Nanobody variants against a cupin domain-containing protein

The target was a cupin domain-containing protein from Micrococcales.

Target sequence: MLQATTIILEHTSIPPEQVVEGSPTTGLAVLVEGTPEIGVWEHTPGVSTDIEVDELHVVLAGDATLEIEGHETLYLVPGAIVRLTTGMRTTWTVRETLRKLYVA

Starting nanobody, numbered sequentially along the chain: DVQLVESGGGLVQPGGSLRLSCAASGFTFSTYSMGWFRQAPGKEREFIGAISKSGDVTFYAVSEKGRFTISRDNSKNTLYLQMNSLRPEDTAVYYCAAARIAKLTLLLQFPGYWGQGTLVTVSS

Structure prediction before any mutation:
Amino acid sequence: MLQATTIILEHTSIPPEQVVEGSPTTGLAVLVEGTPEIGVWEHTPGVSTDIEVDELHVVLAGDATLEIEGHETLYLVPGAIVRLTTGMRTTWTVRETLRKLYVA
Amino acid sequence: DVQLVESGGGLVQPGGSLRLSCAASGFTFSTYSMGWFRQAPGKEREFIGAISKSGDVTFYAVSEKGRFTISRDNSKNTLYLQMNSLRPEDTAVYYCAAARIAKLTLLLQFPGYWGQGTLVTVSS
Repeated sequence: MLQATTIILEHTSIPPEQVVEGSPTTGLAVLVEGTPEIGVWEHTPGVSTDIEVDELHVVLAGDATLEIEGHETLYLVPGAIVRLTTGMRTTWTVRETLRKLYVA
Repeated sequence: DVQLVESGGGLVQPGGSLRLSCAASGFTFSTYSMGWFRQAPGKEREFIGAISKSGDVTFYAVSEKGRFTISRDNSKNTLYLQMNSLRPEDTAVYYCAAARIAKLTLLLQFPGYWGQGTLVTVSS
């Protein structure tokens, strides 16, 4: 049995070209490799941009705003479920470390 | 043993073209996202771009006027980098990298395997 909310994630710095504000880091643990890929991801406070792939995720912890080009702005709190599709251009404004379980 | 072996580097004149290859062995190539990086003398390693497991999606950090194109052939376990309109500032050691991660931008943060590199020199 694993606890997605408490698993320790290895963090690395987000590449400077993706950082808009602060010095956020990304943590990642891949729990199931293959198709589907299942993992836990987190983002420390700060603002970053990204280009997405197909995934479904549930927010486990944190507080953030997710802007998606061409879509309504989303407010992420624990329990939020979001589907992202390949090629979406996103901006993550993280106020409290955001942790999600994803399926991709 | 996992191996990534780059080839196709060499001396080329400004304005020329090169096609680099990265031959993979020791893992199931089609389950890995792949990327290209380069490192010029005295500089930090720079991300060029990445390609998805199937090859359907590419992401480029440096995509000036479409000079570089990433592709892969999963039947040959080979990753490619086509470089056109080369400039002296493209002189660097070029590396391929592999990660078992769906999201291509995470390859920049969590590369799993690295090649040994192939030197590209752009000079008159």

All structures and binding outcomes here were computed from modelled complexes, and none was measured.

The first candidate was K103S, in the nanobody's CDR3. The lysine formed salt bridges with target D50 and E52, close to the like charge of target K100. The predicted outcome for engagement of the target was a large loss. The serine variant could not be placed with confidence, probably because a short, neutral side chain could not replace the charge pairing. The starting design remained the parent sequence.

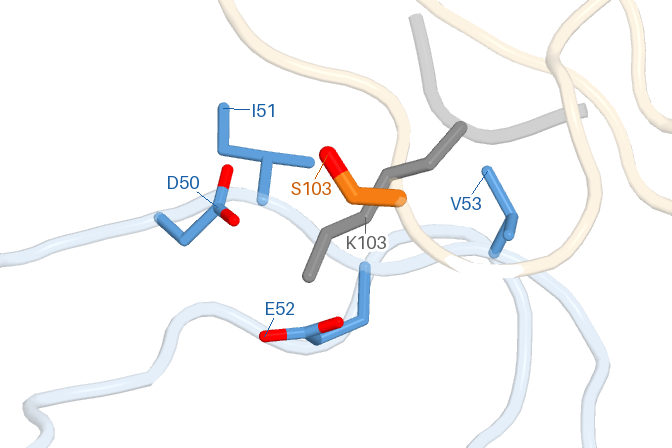
K103S beside target D50, I51, E52 and V53, with the old side chain in gray, the new one in orange and target residues in blue. Only one of the repeated predictions is pictured each time, with dashes for its possible hydrogen bonds; the description keeps to bonds found in a majority of the models.

R100N replaced a CDR3 arginine that lay against target E33 and formed a salt bridge with it. This variant was predicted to bind better than the parent sequence. Asparagine kept the packing and made a hydrogen bond to E33 in place of the salt bridge, which suggested that a compact polar group suited the site and a positive charge was unnecessary. R100N was carried forward.

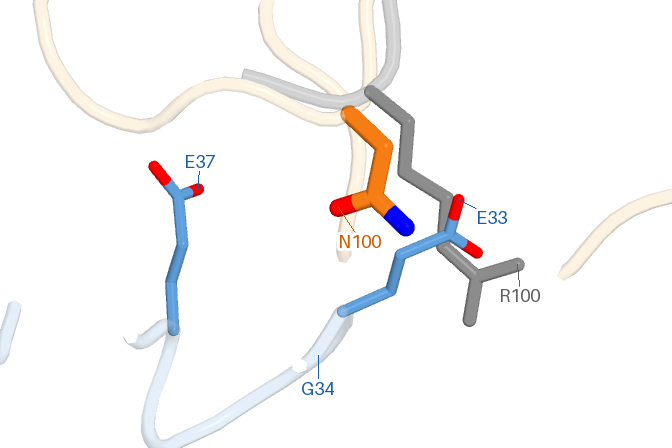
R100N with target E33, G34 and E37.

N100V changed the same position, where asparagine now touched and hydrogen-bonded to target E33. Predicted binding worsened sharply, and no reliable complex emerged. Valine is close to asparagine in size, but unlike asparagine or arginine its side chain cannot donate a hydrogen bond, so the likely cost was leaving the glutamate without a polar partner. The binder kept N100.

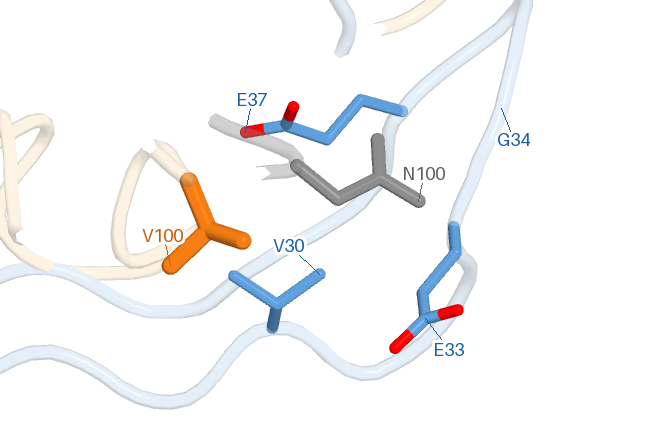
N100V laid onto the parent's pose, with target V30, E33, G34 and E37.

A102F altered a CDR3 alanine whose backbone hydrogen-bonded to target E37. In the predictions, this candidate fell far short of the parent sequence. Its position on the target was uncertain. A phenyl ring may have been too bulky for a spot where the binder's main chain came so close to the target, and the alanine was retained.

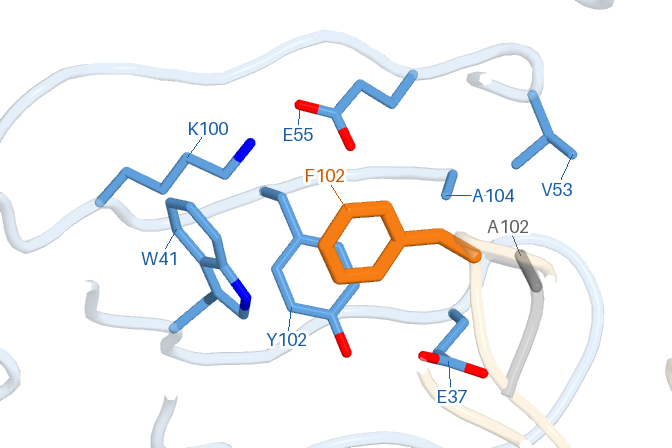
A102F among target E37, W41, V53, E55, K100, Y102 and A104.

L108E exchanged a CDR3 leucine that rested on target P15. Given this substitution, the model expected improved binding. Glutamate still rested on P15, and binder K103 gained a contact with target V53, although the new carboxylate lay near the like charge of target E17. The contacts did not clearly explain the gain; possibly the glutamate's methylene groups supplied enough packing while its tip suited the solvent. L108E joined the parent sequence.

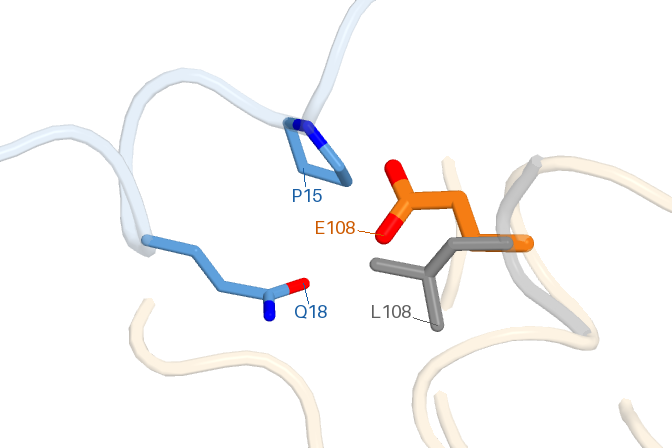
L108E next to target P15 and Q18.

Q109R replaced a CDR3 glutamine that hydrogen-bonded to the backbone of target T12 and S13 and to the T12 side chain, while lying against target I14 and P15. The variant showed much poorer predicted binding and was set aside. No dependable binding arrangement was found. Glutamine's amide can both donate and accept hydrogen bonds, and the longer arginine, whose side chain only donates, probably could not match that stretch of backbone.

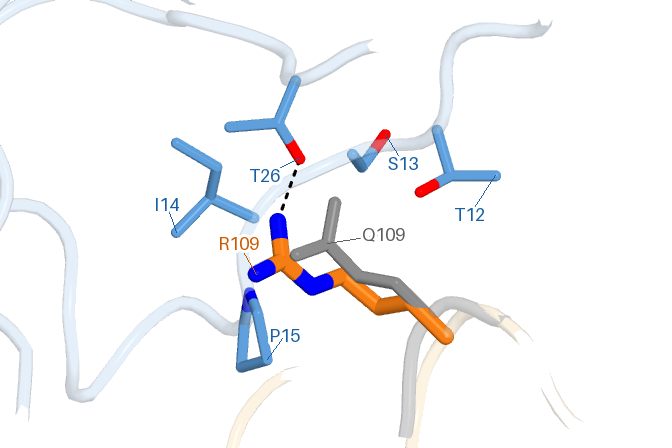
Q109R with target T12, S13, I14, P15 and T26.

L104P changed a CDR3 leucine that only grazed target V53. The computed outcome was an improvement. Proline made equally little contact with V53, but the interface shifted elsewhere: binder K53 gained a hydrogen bond to target T35, binder V57 met target I51, binder F59 moved from I51 to target Q18, and binder K103 left target V53. Because proline restricts the backbone, the benefit may have come from a more favorable loop shape. L104P was carried forward with R100N and L108E.

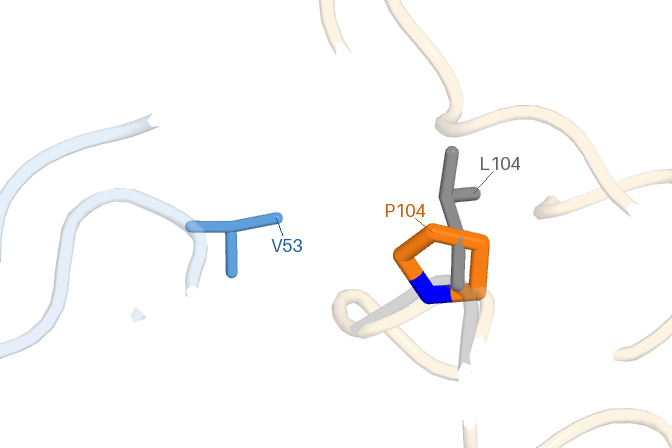
L104P beside target V53.

F110A removed a CDR3 aromatic ring that lay across target T26, G27 and L28. The variant was expected to bind far worse. Alanine had no consistent contact with the target. Binder Q109 also lost its hydrogen bonds to the backbone of target T12 and S13, and binder K53 lost its bond to target T35. The ring, which was retained, probably covered the flat surface around the glycine and helped hold the neighboring glutamine in place.

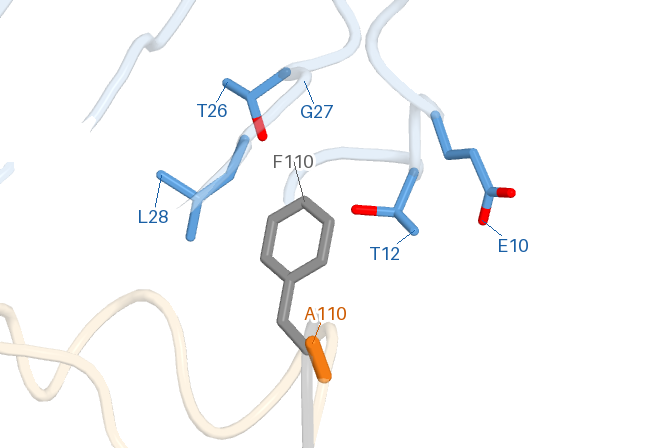
F110A with target E10, T12, T26, G27 and L28.

Q109T returned to the glutamine, which in this parent sequence packed along target T12 through P15 and hydrogen-bonded to T12 and S13. Modelled binding worsened greatly. Threonine touched T12 and P15 but made none of the hydrogen bonds. Binder F110 traded target T26 for T12, and binder L106 came away from target L28. Together with the arginine result, this suggested that the site needed both the reach and the amide of glutamine, which stayed.

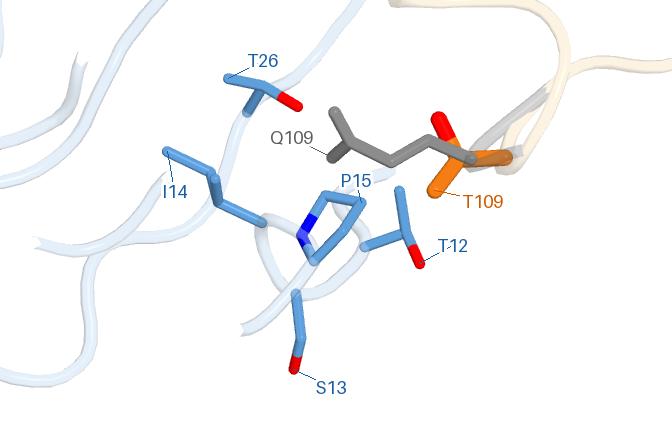
Q109T with target T12, S13, I14, P15 and T26.

S52W changed a CDR2 serine that had no persistent contact with the target. The candidate was predicted to underperform the parent sequence by a wide margin. Tryptophan packed against target V53, and binder T31 reached target G34, while binder V57 left target I51 for target V53 and T86. The added contacts did not account for the loss, though the large ring may have pushed CDR2 out of its preferred position. The substitution was dropped.

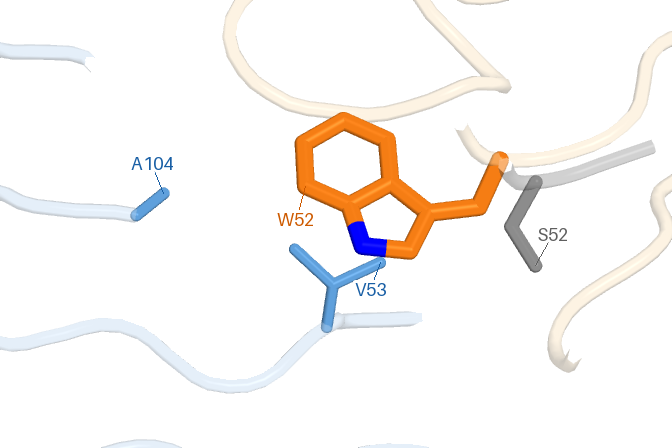
S52W near target V53 and A104.

T31S trimmed a CDR1 threonine that lightly brushed target T35. Given this substitution, the model expected essentially unaltered binding. Serine made no lasting contact, binder K53 lost its hydrogen bond to T35, and binder Q109 no longer packed against target S13. Those contacts and the threonine's methyl group therefore appeared to contribute little. The parent sequence kept T31.

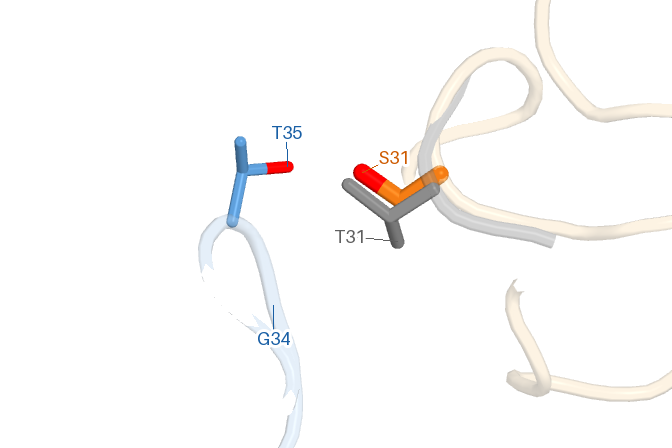
T31S beside target G34 and T35.

A102N revisited the alanine whose main chain bonded to target E37. The variant showed poorer computed binding and was not kept. Asparagine preserved the backbone hydrogen bond and added packing against target V53, so no missing contact explained the result. The penalty was smaller than with phenylalanine, consistent with a tight space in which larger side chains cost more.

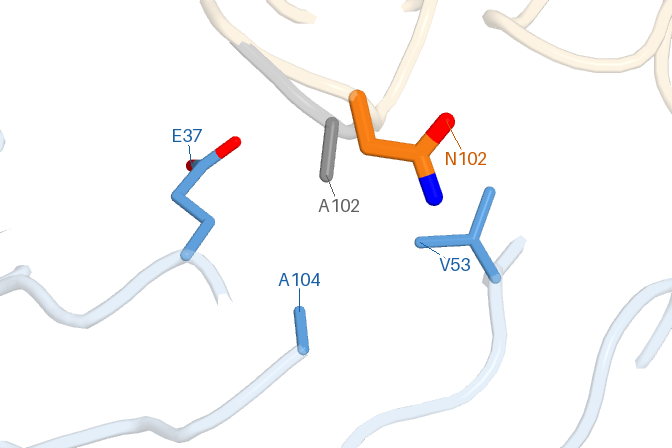
A102N with target E37, V53 and A104.

F59Y added a hydroxyl to a CDR2 phenylalanine that leaned on target Q18. The predicted outcome was no appreciable change. Tyrosine kept the Q18 contact and also touched target I51. The aromatic ring common to both residues seemed sufficient, and F59 remained in the parent sequence.

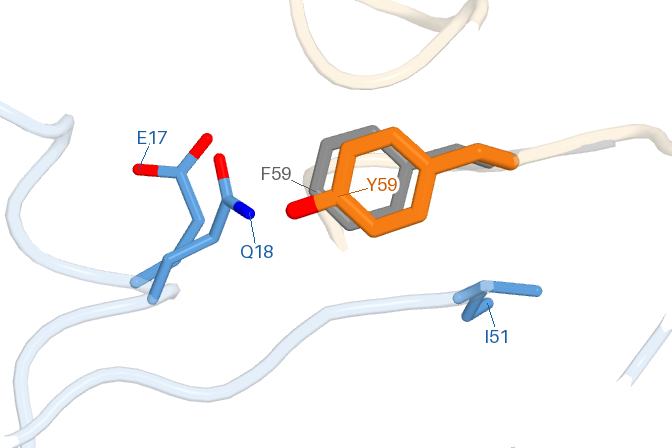
F59Y with target E17, Q18 and I51.

K103Q replaced the lysine that packed against target D50 and formed salt bridges with target D50 and E52. The variant was predicted to bind much worse, and the model settled on no convincing complex. Glutamine is polar and has much of lysine's length, so the result pointed to the missing positive charge as the likely cause. The lysine stayed.

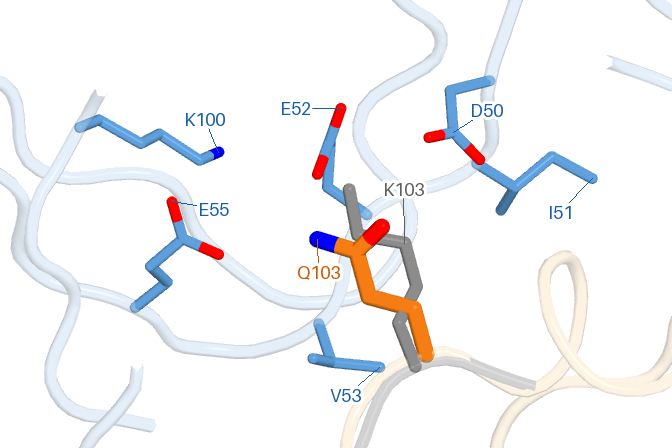
K103Q laid onto the parent's pose, with target D50, I51, E52, V53, E55 and K100.

T105D changed a CDR3 threonine that hydrogen-bonded to target D50. Predicted binding deteriorated severely, and the variant had no trustworthy placement. Aspartate would have swapped a hydrogen-bond donor for a negative charge beside the D50 carboxylate, making repulsion a plausible reason. It was not carried forward.

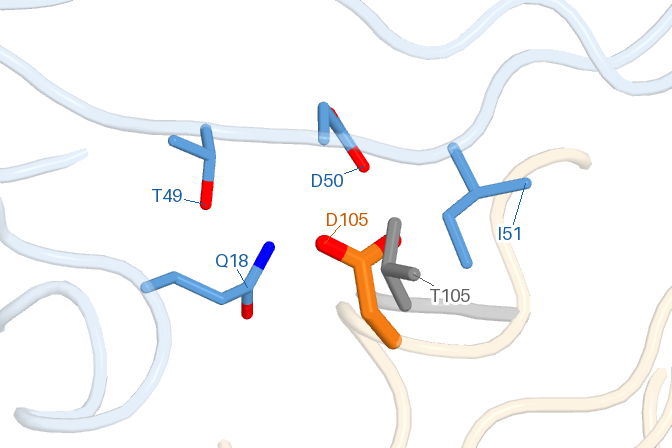
T105D laid onto the parent's pose, with target Q18, T49, D50 and I51.

K103I put isoleucine in place of the lysine paired with target D50 and E52. Its computed standing was far below that of the parent sequence, which was left unchanged. The complex could not be modelled reliably. A branched hydrocarbon might replace some of lysine's packing, but it presumably offered nothing to the acidic side chains.

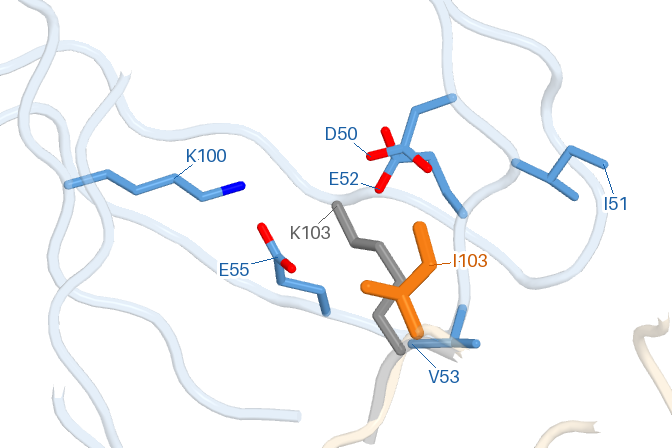
K103I superimposed on the parent's pose, near target D50, E52 and K100.

K103V placed the smaller valine at the same position, where lysine bridged target D50 and E52. Given this substitution, the model expected greatly diminished binding, again without a well-defined complex. Serine, glutamine, isoleucine and valine differed in size and polarity but all lacked a positive charge, which was the simplest explanation for their shared result. The binder kept K103.

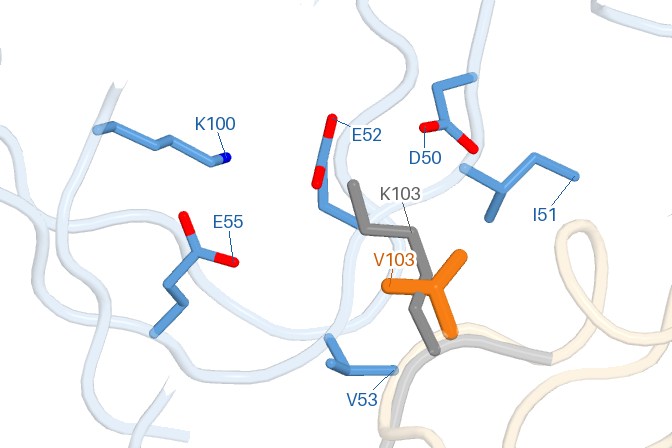
K103V superimposed on the parent's pose, near target D50, E52 and K100.

S52L introduced leucine at the CDR2 serine that made no regular contact with the target. The variant showed far poorer predicted binding and was discarded. Its orientation on the target was unresolved. As with tryptophan, a larger hydrophobic side chain may have crowded the interface or disturbed the shape of the loop.

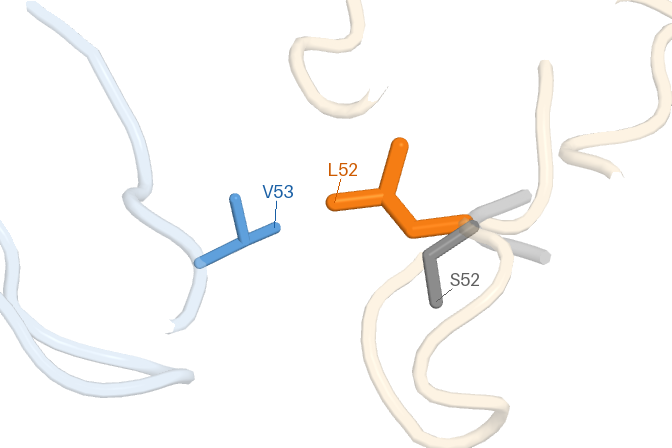
S52L beside target V53.

T105I replaced the threonine that hydrogen-bonded to target D50 with another beta-branched residue. The modelled outcome was a large loss. Isoleucine packed against target Q18 and D50 without the hydrogen bond, while binder K53 lost its bond to target T35 and binder V57 left target I51. Neither isoleucine nor aspartate could stand in for threonine, which suggested that the hydroxyl directed at D50 was what mattered. T105 was retained.

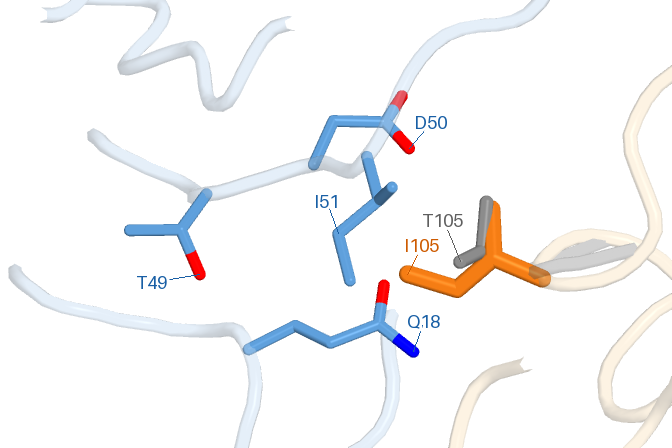
T105I with target Q18, T49, D50 and I51.

The best design in the series was R100N+L104P+L108E. It was predicted to bind far better than the starting nanobody, and its interface was modelled with confidence.

Final sequence: DVQLVESGGGLVQPGGSLRLSCAASGFTFSTYSMGWFRQAPGKEREFIGAISKSGDVTFYAVSEKGRFTISRDNSKNTLYLQMNSLRPEDTAVYYCAAANIAKPTLLEQFPGYWGQGTLVTVSS

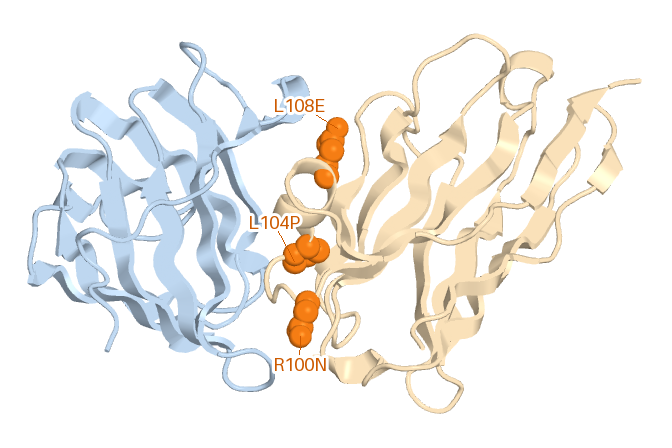
The whole final complex, with the target in pale blue, the binder in pale orange and the side chains of R100N+L104P+L108E as orange spheres.

Overall, the predictions favored an interface carried by CDR3, with side chains matched to the target's polar groups. They preferred lysine at binder position 103 for target D50 and E52, threonine at 105 for a hydrogen bond to D50, glutamine at 109 for the backbone of target T12 and S13, and a compact donor, asparagine, at 100 for target E33. Hydrophobic contact came from the aromatic binder F110 over target T26 through L28, alongside binder I101 and L106, which touched L28 and were not varied. Proline at binder position 104 and glutamate at 108 were each favored over leucine, although neither added direct packing or bonding of its own.

In the binder, the predictions tolerated the conservative T31S and F59Y but disfavored enlarging A102 or S52, removing the charge at 103 or the ring at 110, and replacing the amide at 109. They also weighed against a hydrophobic residue at 100 or 105 and an acidic one at 105, next to target D50.